Client: How does a binder grip a surface rich in flexible, oily methionines and bordered by charged side chains? My target is nucleoid-associated protein SAMN05421540_103162 from Psychroflexus.

Target sequence: MFGDMMGMMSKLKEAQQKVEETKKRLDTVTLSEQSNDGLLKVTITANREIKSLDIDDELFEDKEQLEDYLILTLNKAIQKATEVNEAEISAVAKDGMPDIPGLTS

My starting 90-residue minibinder: SNEDQKEVLELLREFFRDFLEDVKEELREVRRNGDEGAEYTPEEVKELAREFFRIFKRLLNDLFEDFDPEMRKEIQEIIEEMEEMLRKLQ

Folding the sequences together gives this model.
Amino acid sequence: MFGDMMGMMSKLKEAQQKVEETKKRLDTVTLSEQSNDGLLKVTITANREIKSLDIDDELFEDKEQLEDYLILTLNKAIQKATEVNEAEISAVAKDGMPDIPGLTS
Amino acid sequence: SNEDQKEVLELLREFFRDFLEDVKEELREVRRNGDEGAEYTPEEVKELAREFFRIFKRLLNDLFEDFDPEMRKEIQEIIEEMEEMLRKLQ
């Protein structure tokens, strides 16, 4: 009985460590997103840190147009980063708990 | 996806419940038989349970910190339920 508790503690620590390590690794995972016409390009990490913006000079001609492009494209980038983040962390959490019957079958 | 995350959360709930049941059984065995047959005192078992919960809470927060307010509220309710169950072990 107590040995089962120590085994469960060890599995929990391993899962927590793997998730923590994955969250750090996701700082280096970059994703690209752009406006439909390619005039605005965004590079973001899988932890939603915006690394760069590539704004075509054409967009500076109309401030409200630039603002609309930024809102649309940044939200797309954030959504994409969120999807990758959640998938990676969920996968690692399941892998870190390999002896949990529901996860494996 | 949101359904994958709910599945992970449910599996973690079962993992915690299995752990807590093992804690309860160990404490019952110590009370029934005294210190013979147990490597640890009741206080050591309870301290293990507190440590387990602390790491478990960190794992839940790390797994689900970026989720919408609805999911965060559900996770907080689970944490509060677990804290209450742990308190009853005292």

Consultant: Generally, by covering nonpolar groups while leaving polar ones a partner or access to water. All structures, gains and losses here are computed, with no measurement to confirm them. Each candidate is built on and compared with the template, the best design so far.

Client: What about methionine in place of Phe52 and histidine in place of Arg58, in helix 2?

Consultant: A large predicted loss. Met52 still reaches the target's Met8, Met9 and Leu12, and His58 hydrogen-bonds to its Gln16 and Glu20, but neighbouring packing thins. Methionine may fill the space less well than a ring, though neither change is isolated.

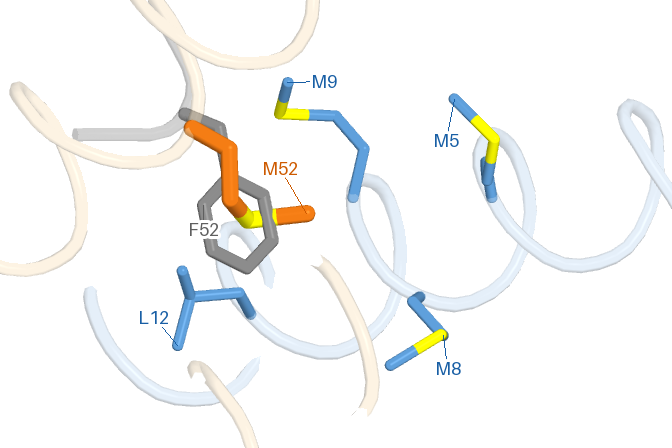
Methionine (orange) in place of Phe52 (gray), with target Met5, Met8, Met9 and Leu12 (blue). These views use one predicted model apiece and draw its polar contacts as dashes; a bond that most other predictions lack is treated as absent in the text.

Client: Isoleucine in place of both Leu48, in helix 2, and loop residue Glu65?

Consultant: Predicted binding holds level. Position 48 keeps target Met5 and Met6 but releases Met9, and position 65 loses its salt bridge to target Lys23. Both lost contacts seem dispensable.

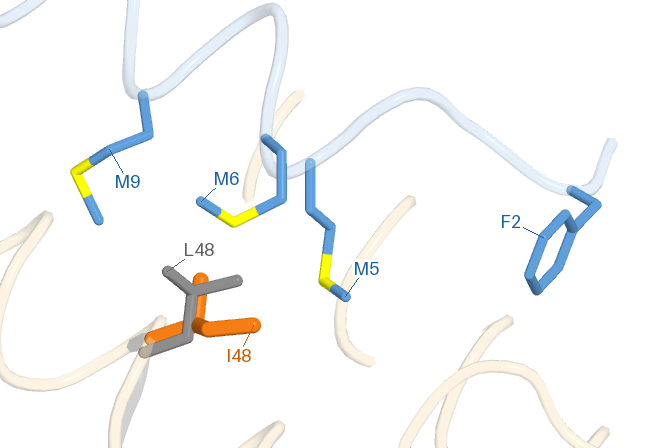
Isoleucine in place of Leu48, with target Phe2, Met5, Met6 and Met9.

Client: In the loops, phenylalanine in place of Tyr40, isoleucine in place of Glu65 and serine in place of Asp66?

Consultant: No appreciable difference is predicted. Salt bridges to target Lys23 and Arg48 go, perhaps offset by Phe40 meeting target Phe2 and Ser66 hydrogen-bonding to target Asn85.

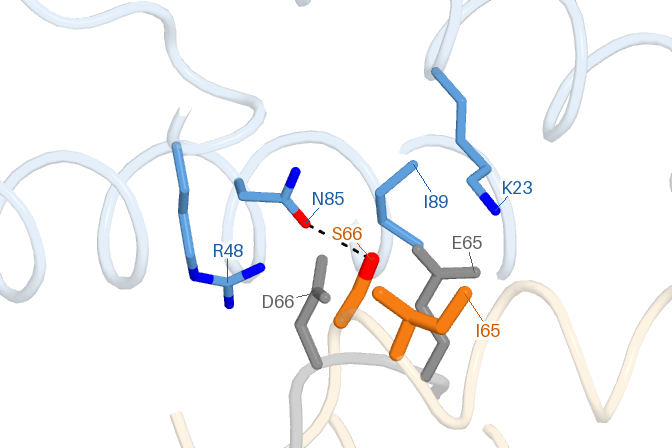
Serine in place of Asp66 and isoleucine in place of Glu65, near target Lys23, Arg48, Asn85 and Ile89, old binder overlaid on the new pose.

Client: Serine in place of Leu48, aspartate in place of Phe56 and methionine in place of Phe67?

Consultant: The predicted loss is large, and the binder cannot be placed reliably. Leu48 and Phe56 cover target methionines and Leu12 in the template, so polar replacements plausibly suit that oily surface poorly.

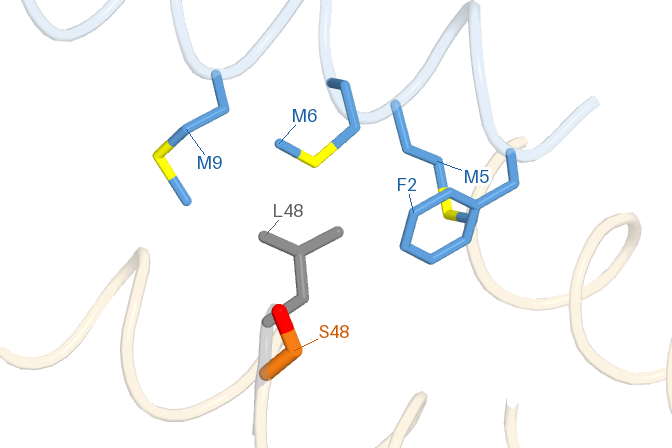
Serine in place of Leu48, overlaid on the template's pose, with target Phe2, Met5, Met6 and Met9.

Client: In helix 1, tyrosine in place of Gln5 and arginine in place of Glu26?

Consultant: A predicted tie. Tyr5 touches target Glu86 without the former hydrogen bond, and position 26 stays against target Met5 despite the reversed charge, presumably through its carbon stem.

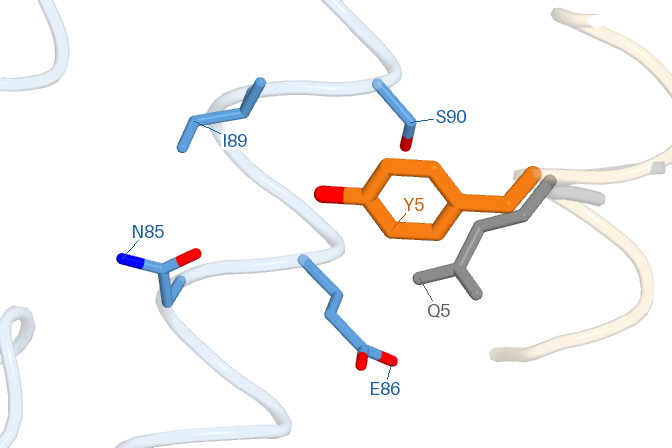
Tyrosine in place of Gln5, with target Asn85, Glu86, Ile89 and Ser90.

Client: Isoleucine in place of Val23 and valine in place of Leu63, one in each of those helices?

Consultant: That brings a predicted gain and becomes the template. Ile23 keeps target Met5, while the shorter Val63 keeps target Val19 and Ile89 but leaves Ala93. Binder Glu65 gains a salt bridge to target Arg48. The fit may be better, but the contacts single out neither change.

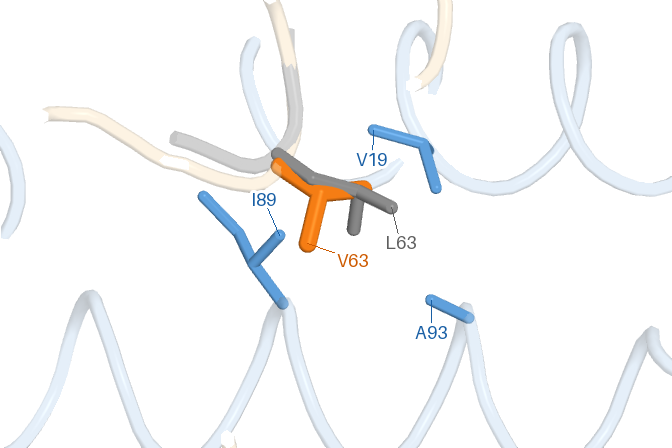
Valine in place of Leu63, with target Val19, Ile89 and Ala93.

Client: Lysine in place of Glu25 and glutamine in place of Ile55?

Consultant: A large loss is predicted. Ile55, in helix 2, rests against target Leu12, Lys13 and Gln16, which glutamine only grazes. Position 25 hardly meets the target, so lost nonpolar packing at 55 is the likelier cause.

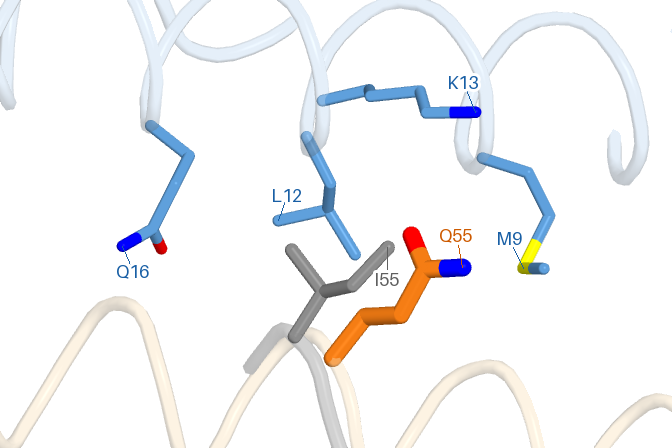
Glutamine in place of Ile55, with target Met9, Leu12, Lys13 and Gln16.

Client: Serine in place of Glu26 and phenylalanine in place of Glu65?

Consultant: This gives a predicted loss. Ser26 keeps target Phe2 but drops Met5, and Phe65 trades the bridge to target Arg48 for contact with Glu86, an unpromising partner for a ring. The binder also shifts, leaving target Lys94.

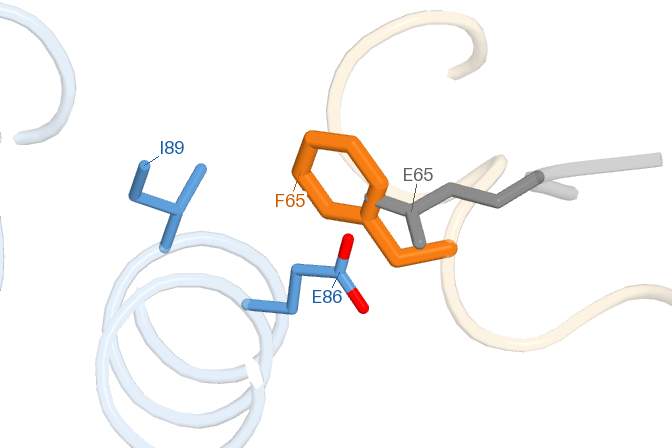
Phenylalanine in place of Glu65, near target Glu86 and Ile89, old binder overlaid on the new pose.

Client: Glutamate in place of Asp62 and glycine in place of Val63?

Consultant: The prediction is a loss. In a shifted pose, Glu62 still pairs with target Lys23, but Gly63 offers a backbone hydrogen bond to target Ser90 where valine covers Val19 and Ile89. Glycine may also loosen helix 2.

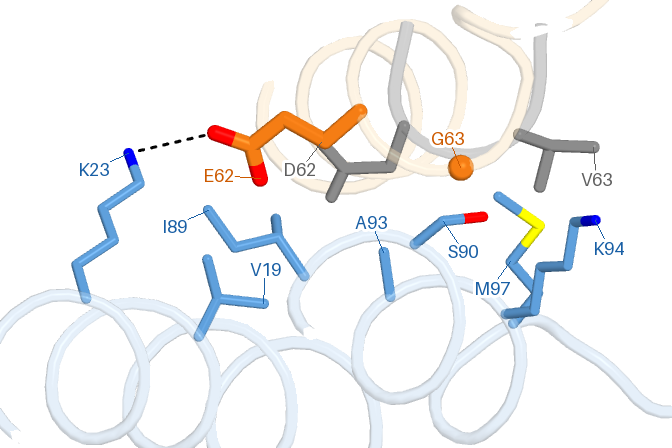
Glutamate in place of Asp62 and glycine in place of Val63, near target Val19, Lys23, Ile89 and Ser90, old binder overlaid on the new pose.

Client: Arginine in place of Glu26, valine in place of Ile55 and leucine in place of Phe67?

Consultant: Expected binding is about unchanged. Val55 preserves contact with target Leu12, Lys13 and Gln16, suggesting a smaller aliphatic group suffices. Arg26 retains target Met5, and position 67 has little contact to lose.

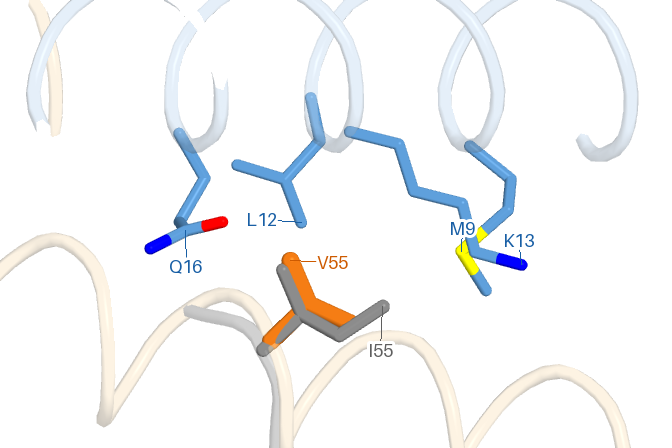
Valine in place of Ile55, with target Met9, Leu12, Lys13 and Gln16.

Client: Glycine in place of Asp18, isoleucine in place of Leu48 and glutamate in place of Arg58?

Consultant: Neither gain nor loss is predicted. These positions ease off target Met8, Met9 and Glu20 respectively. Binder Phe52 picking up Met8, and Asp66 pairing with target Arg48, may compensate.

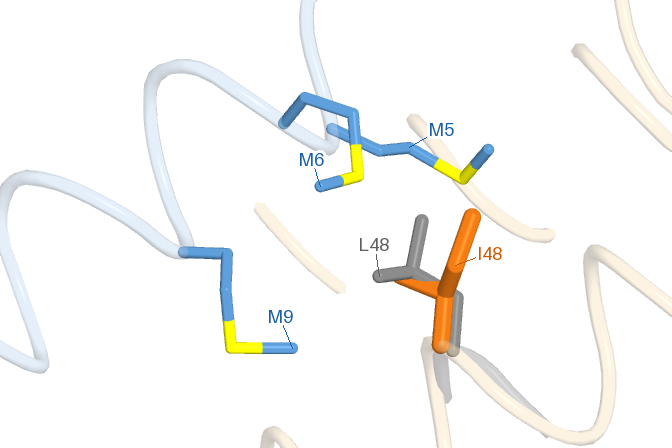
Isoleucine in place of Leu48, with target Met5, Met6 and Met9.

Client: Isoleucine in place of Leu11, in helix 1, and lysine in place of Tyr40?

Consultant: Together they produce a predicted loss. Leu11 lies against target Lys94 and Ile100, whereas Ile11 merely brushes Ile100 and Pro101. Lys40 keeps target Phe2 but loses Met6. The pose moves too, obscuring which change matters.

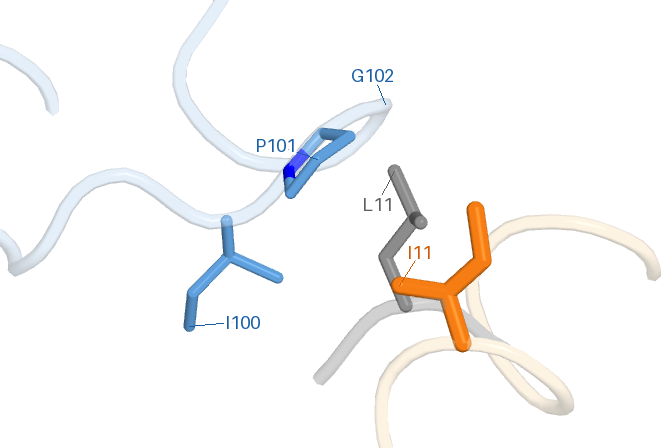
Isoleucine in place of Leu11, near target Ile100, Pro101 and Gly102, old binder overlaid on the new pose.

Client: Glutamate in place of Arg58 and isoleucine in place of Glu65?

Consultant: The prediction stays level. The binder shifts and bridges to target Glu20 and Arg48 disappear, possibly balanced by Glu58 hydrogen-bonding to target Gln16 and Ile65 meeting target Glu86 and Ile89.

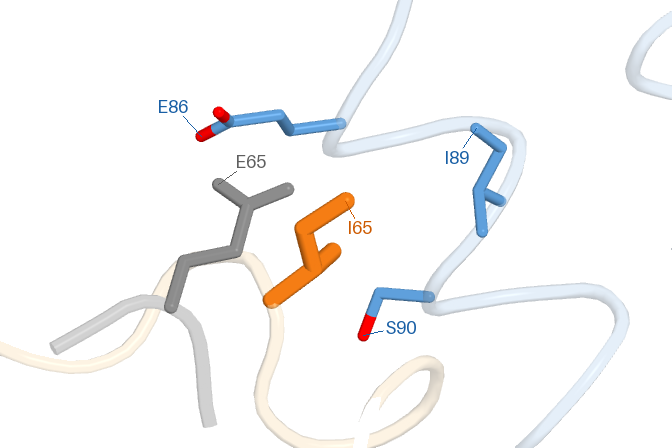
Isoleucine in place of Glu65, near target Glu86, Ile89 and Ser90, old binder overlaid on the new pose.

Client: Tyrosine in place of Phe15, asparagine in place of Leu59 and leucine in place of Asp62?

Consultant: A gain is predicted, and all three enter the template. The binder repositions. Position 62 exchanges polar bonds with target Gln16 and Lys23 for the nonpolar Val19, Ile89 and Ala93, natural partners for leucine. Asn59 leaves target Ala15 and Val19 and hydrogen-bonds to Gln16 and the Leu12 backbone. In helix 1, Tyr15 keeps target Pro98 and moves from Met8, Leu12 and Met97 to Met1 and Ile100. Polar and oily groups may be better matched overall.

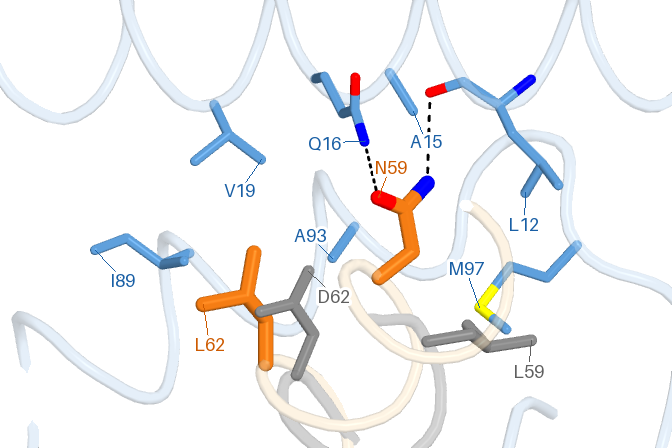
Asparagine in place of Leu59 and leucine in place of Asp62, near target Leu12, Gln16, Val19, Ile89 and Ala93, old binder overlaid on the new pose.

Client: Phenylalanine in place of Tyr40, glutamate in place of Arg58 and methionine in place of the binder's Leu89?

Consultant: Essentially no predicted change. Phe40 keeps target Phe2, Glu58 hydrogen-bonds to the target Gln16 that arginine leans on, and binder position 89 remains outside the interface.

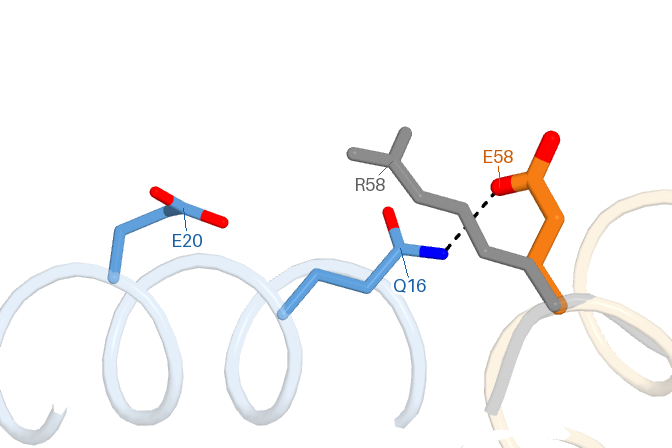
Glutamate in place of Arg58, with target Gln16 and Glu20.

Client: Phenylalanine in place of Tyr15, leucine in place of Ile55 and isoleucine in place of Glu65?

Consultant: This candidate is predicted to match the template. Phe15 retains target Pro98 and Ile100, so the hydroxyl looks optional. Leu55 keeps isoleucine's partners, and removing the negative charge beside target Glu86 brings no evident benefit.

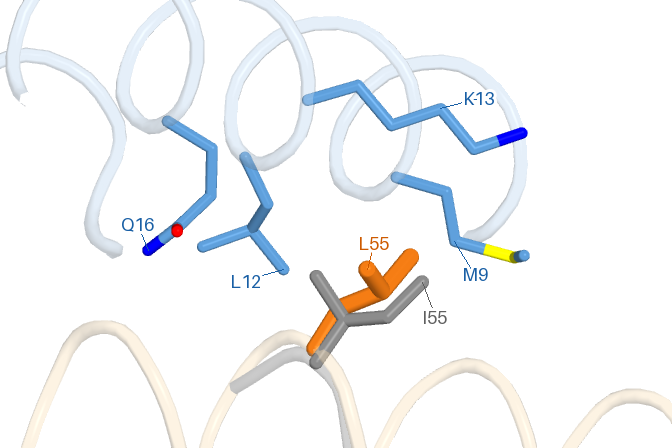
Leucine in place of Ile55, with target Met9, Leu12, Lys13 and Gln16.

Client: Glycine in place of Leu11, with leucine in place of Ile55?

Consultant: Modelled binding hardly moves. Leu55 again covers target Met9, Leu12 and Lys13. Position 11 gives up target Pro101, apparently a minor contact in this pose.

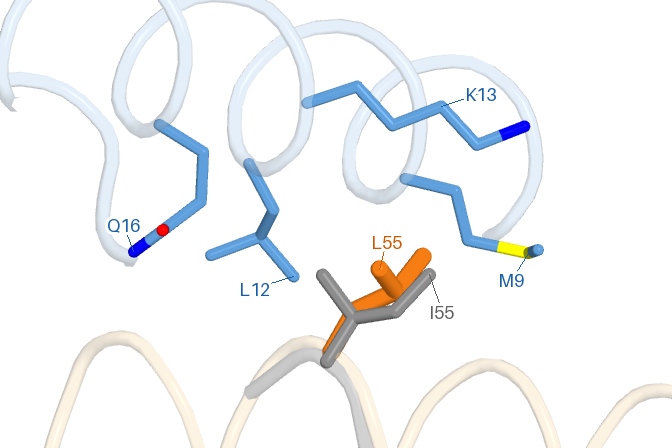
Leucine in place of Ile55, beside target Met9, Leu12, Lys13 and Gln16.

Client: Isoleucine in place of Ala49 and tryptophan in place of Phe52?

Consultant: The pair incurs a large predicted loss. Ile49 presses closer to target Met5, which Trp52 relinquishes, and binder Ile23 and Ile55 lose target Phe2 and Met9 respectively. Extra bulk on helix 2 may wedge the surfaces apart.

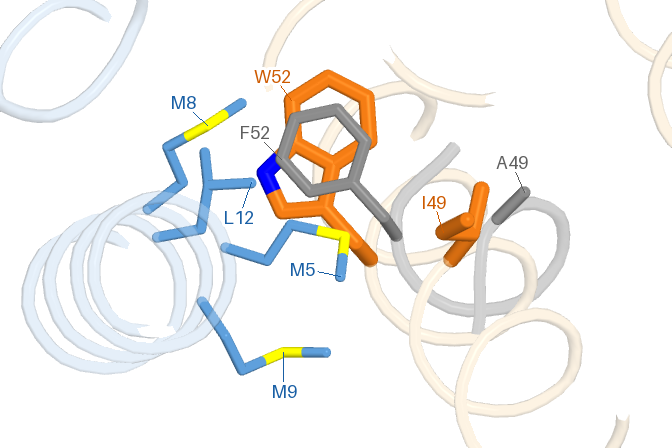
Tryptophan in place of Phe52 and isoleucine in place of Ala49, with target Met5, Met8, Met9 and Leu12.

Client: Serine in place of Phe56, isoleucine in place of Leu60 and alanine in place of Phe67?

Consultant: A large predicted loss, with no trustworthy arrangement of the complex. In the template these residues together cover target Leu12, Met97, Pro98 and Leu103, so removing both rings probably hollows out that cluster.

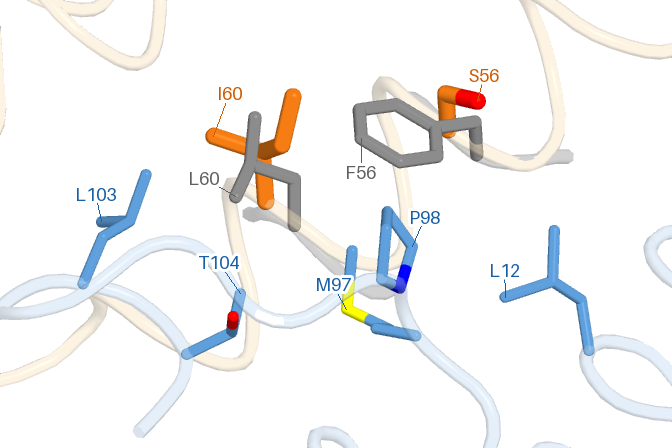
Serine in place of Phe56 and isoleucine in place of Leu60, overlaid on the template's pose, with target Leu12, Met97, Pro98 and Leu103.

Client: Which design comes out best?

Consultant: The template carrying Tyr15, Ile23, Asn59, Leu62 and Val63. It shows a predicted gain over the start and a confidently modelled interface.

Its sequence: SNEDQKEVLELLREYFRDFLEDIKEELREVRRNGDEGAEYTPEEVKELAREFFRIFKRNLNLVFEDFDPEMRKEIQEIIEEMEEMLRKLQ

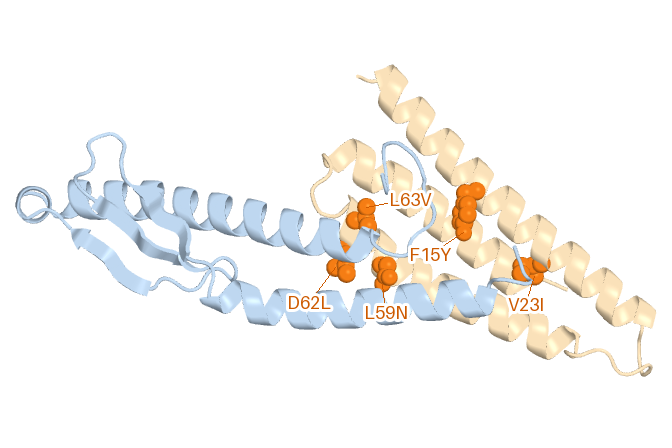
The final complex, with the target pale blue, the binder pale orange and side chains that differ from the start as orange spheres.

Client: So what does this target want?

Consultant: The predictions favor a nonpolar face on helix 2: phenylalanine at 52 against target Met5, Met8, Met9 and Leu12, an aliphatic residue at 55, and phenylalanine at 56 spanning target Leu12, Met97 and Pro98. Beside that they favor hydrogen-bonding Asn59, Leu62 on the target's Val19 and Ile89, and Val63, with Ile23 and an aromatic residue at 15 in helix 1. These are inferences from grouped changes.

Salt bridges from binder positions 58, 65 and 66 appear negotiable. The things to avoid, by these predictions, are polar residues at 55 or 56, glycine at 63, a flexible substitute at 52 and added bulk at 49 and 52 together.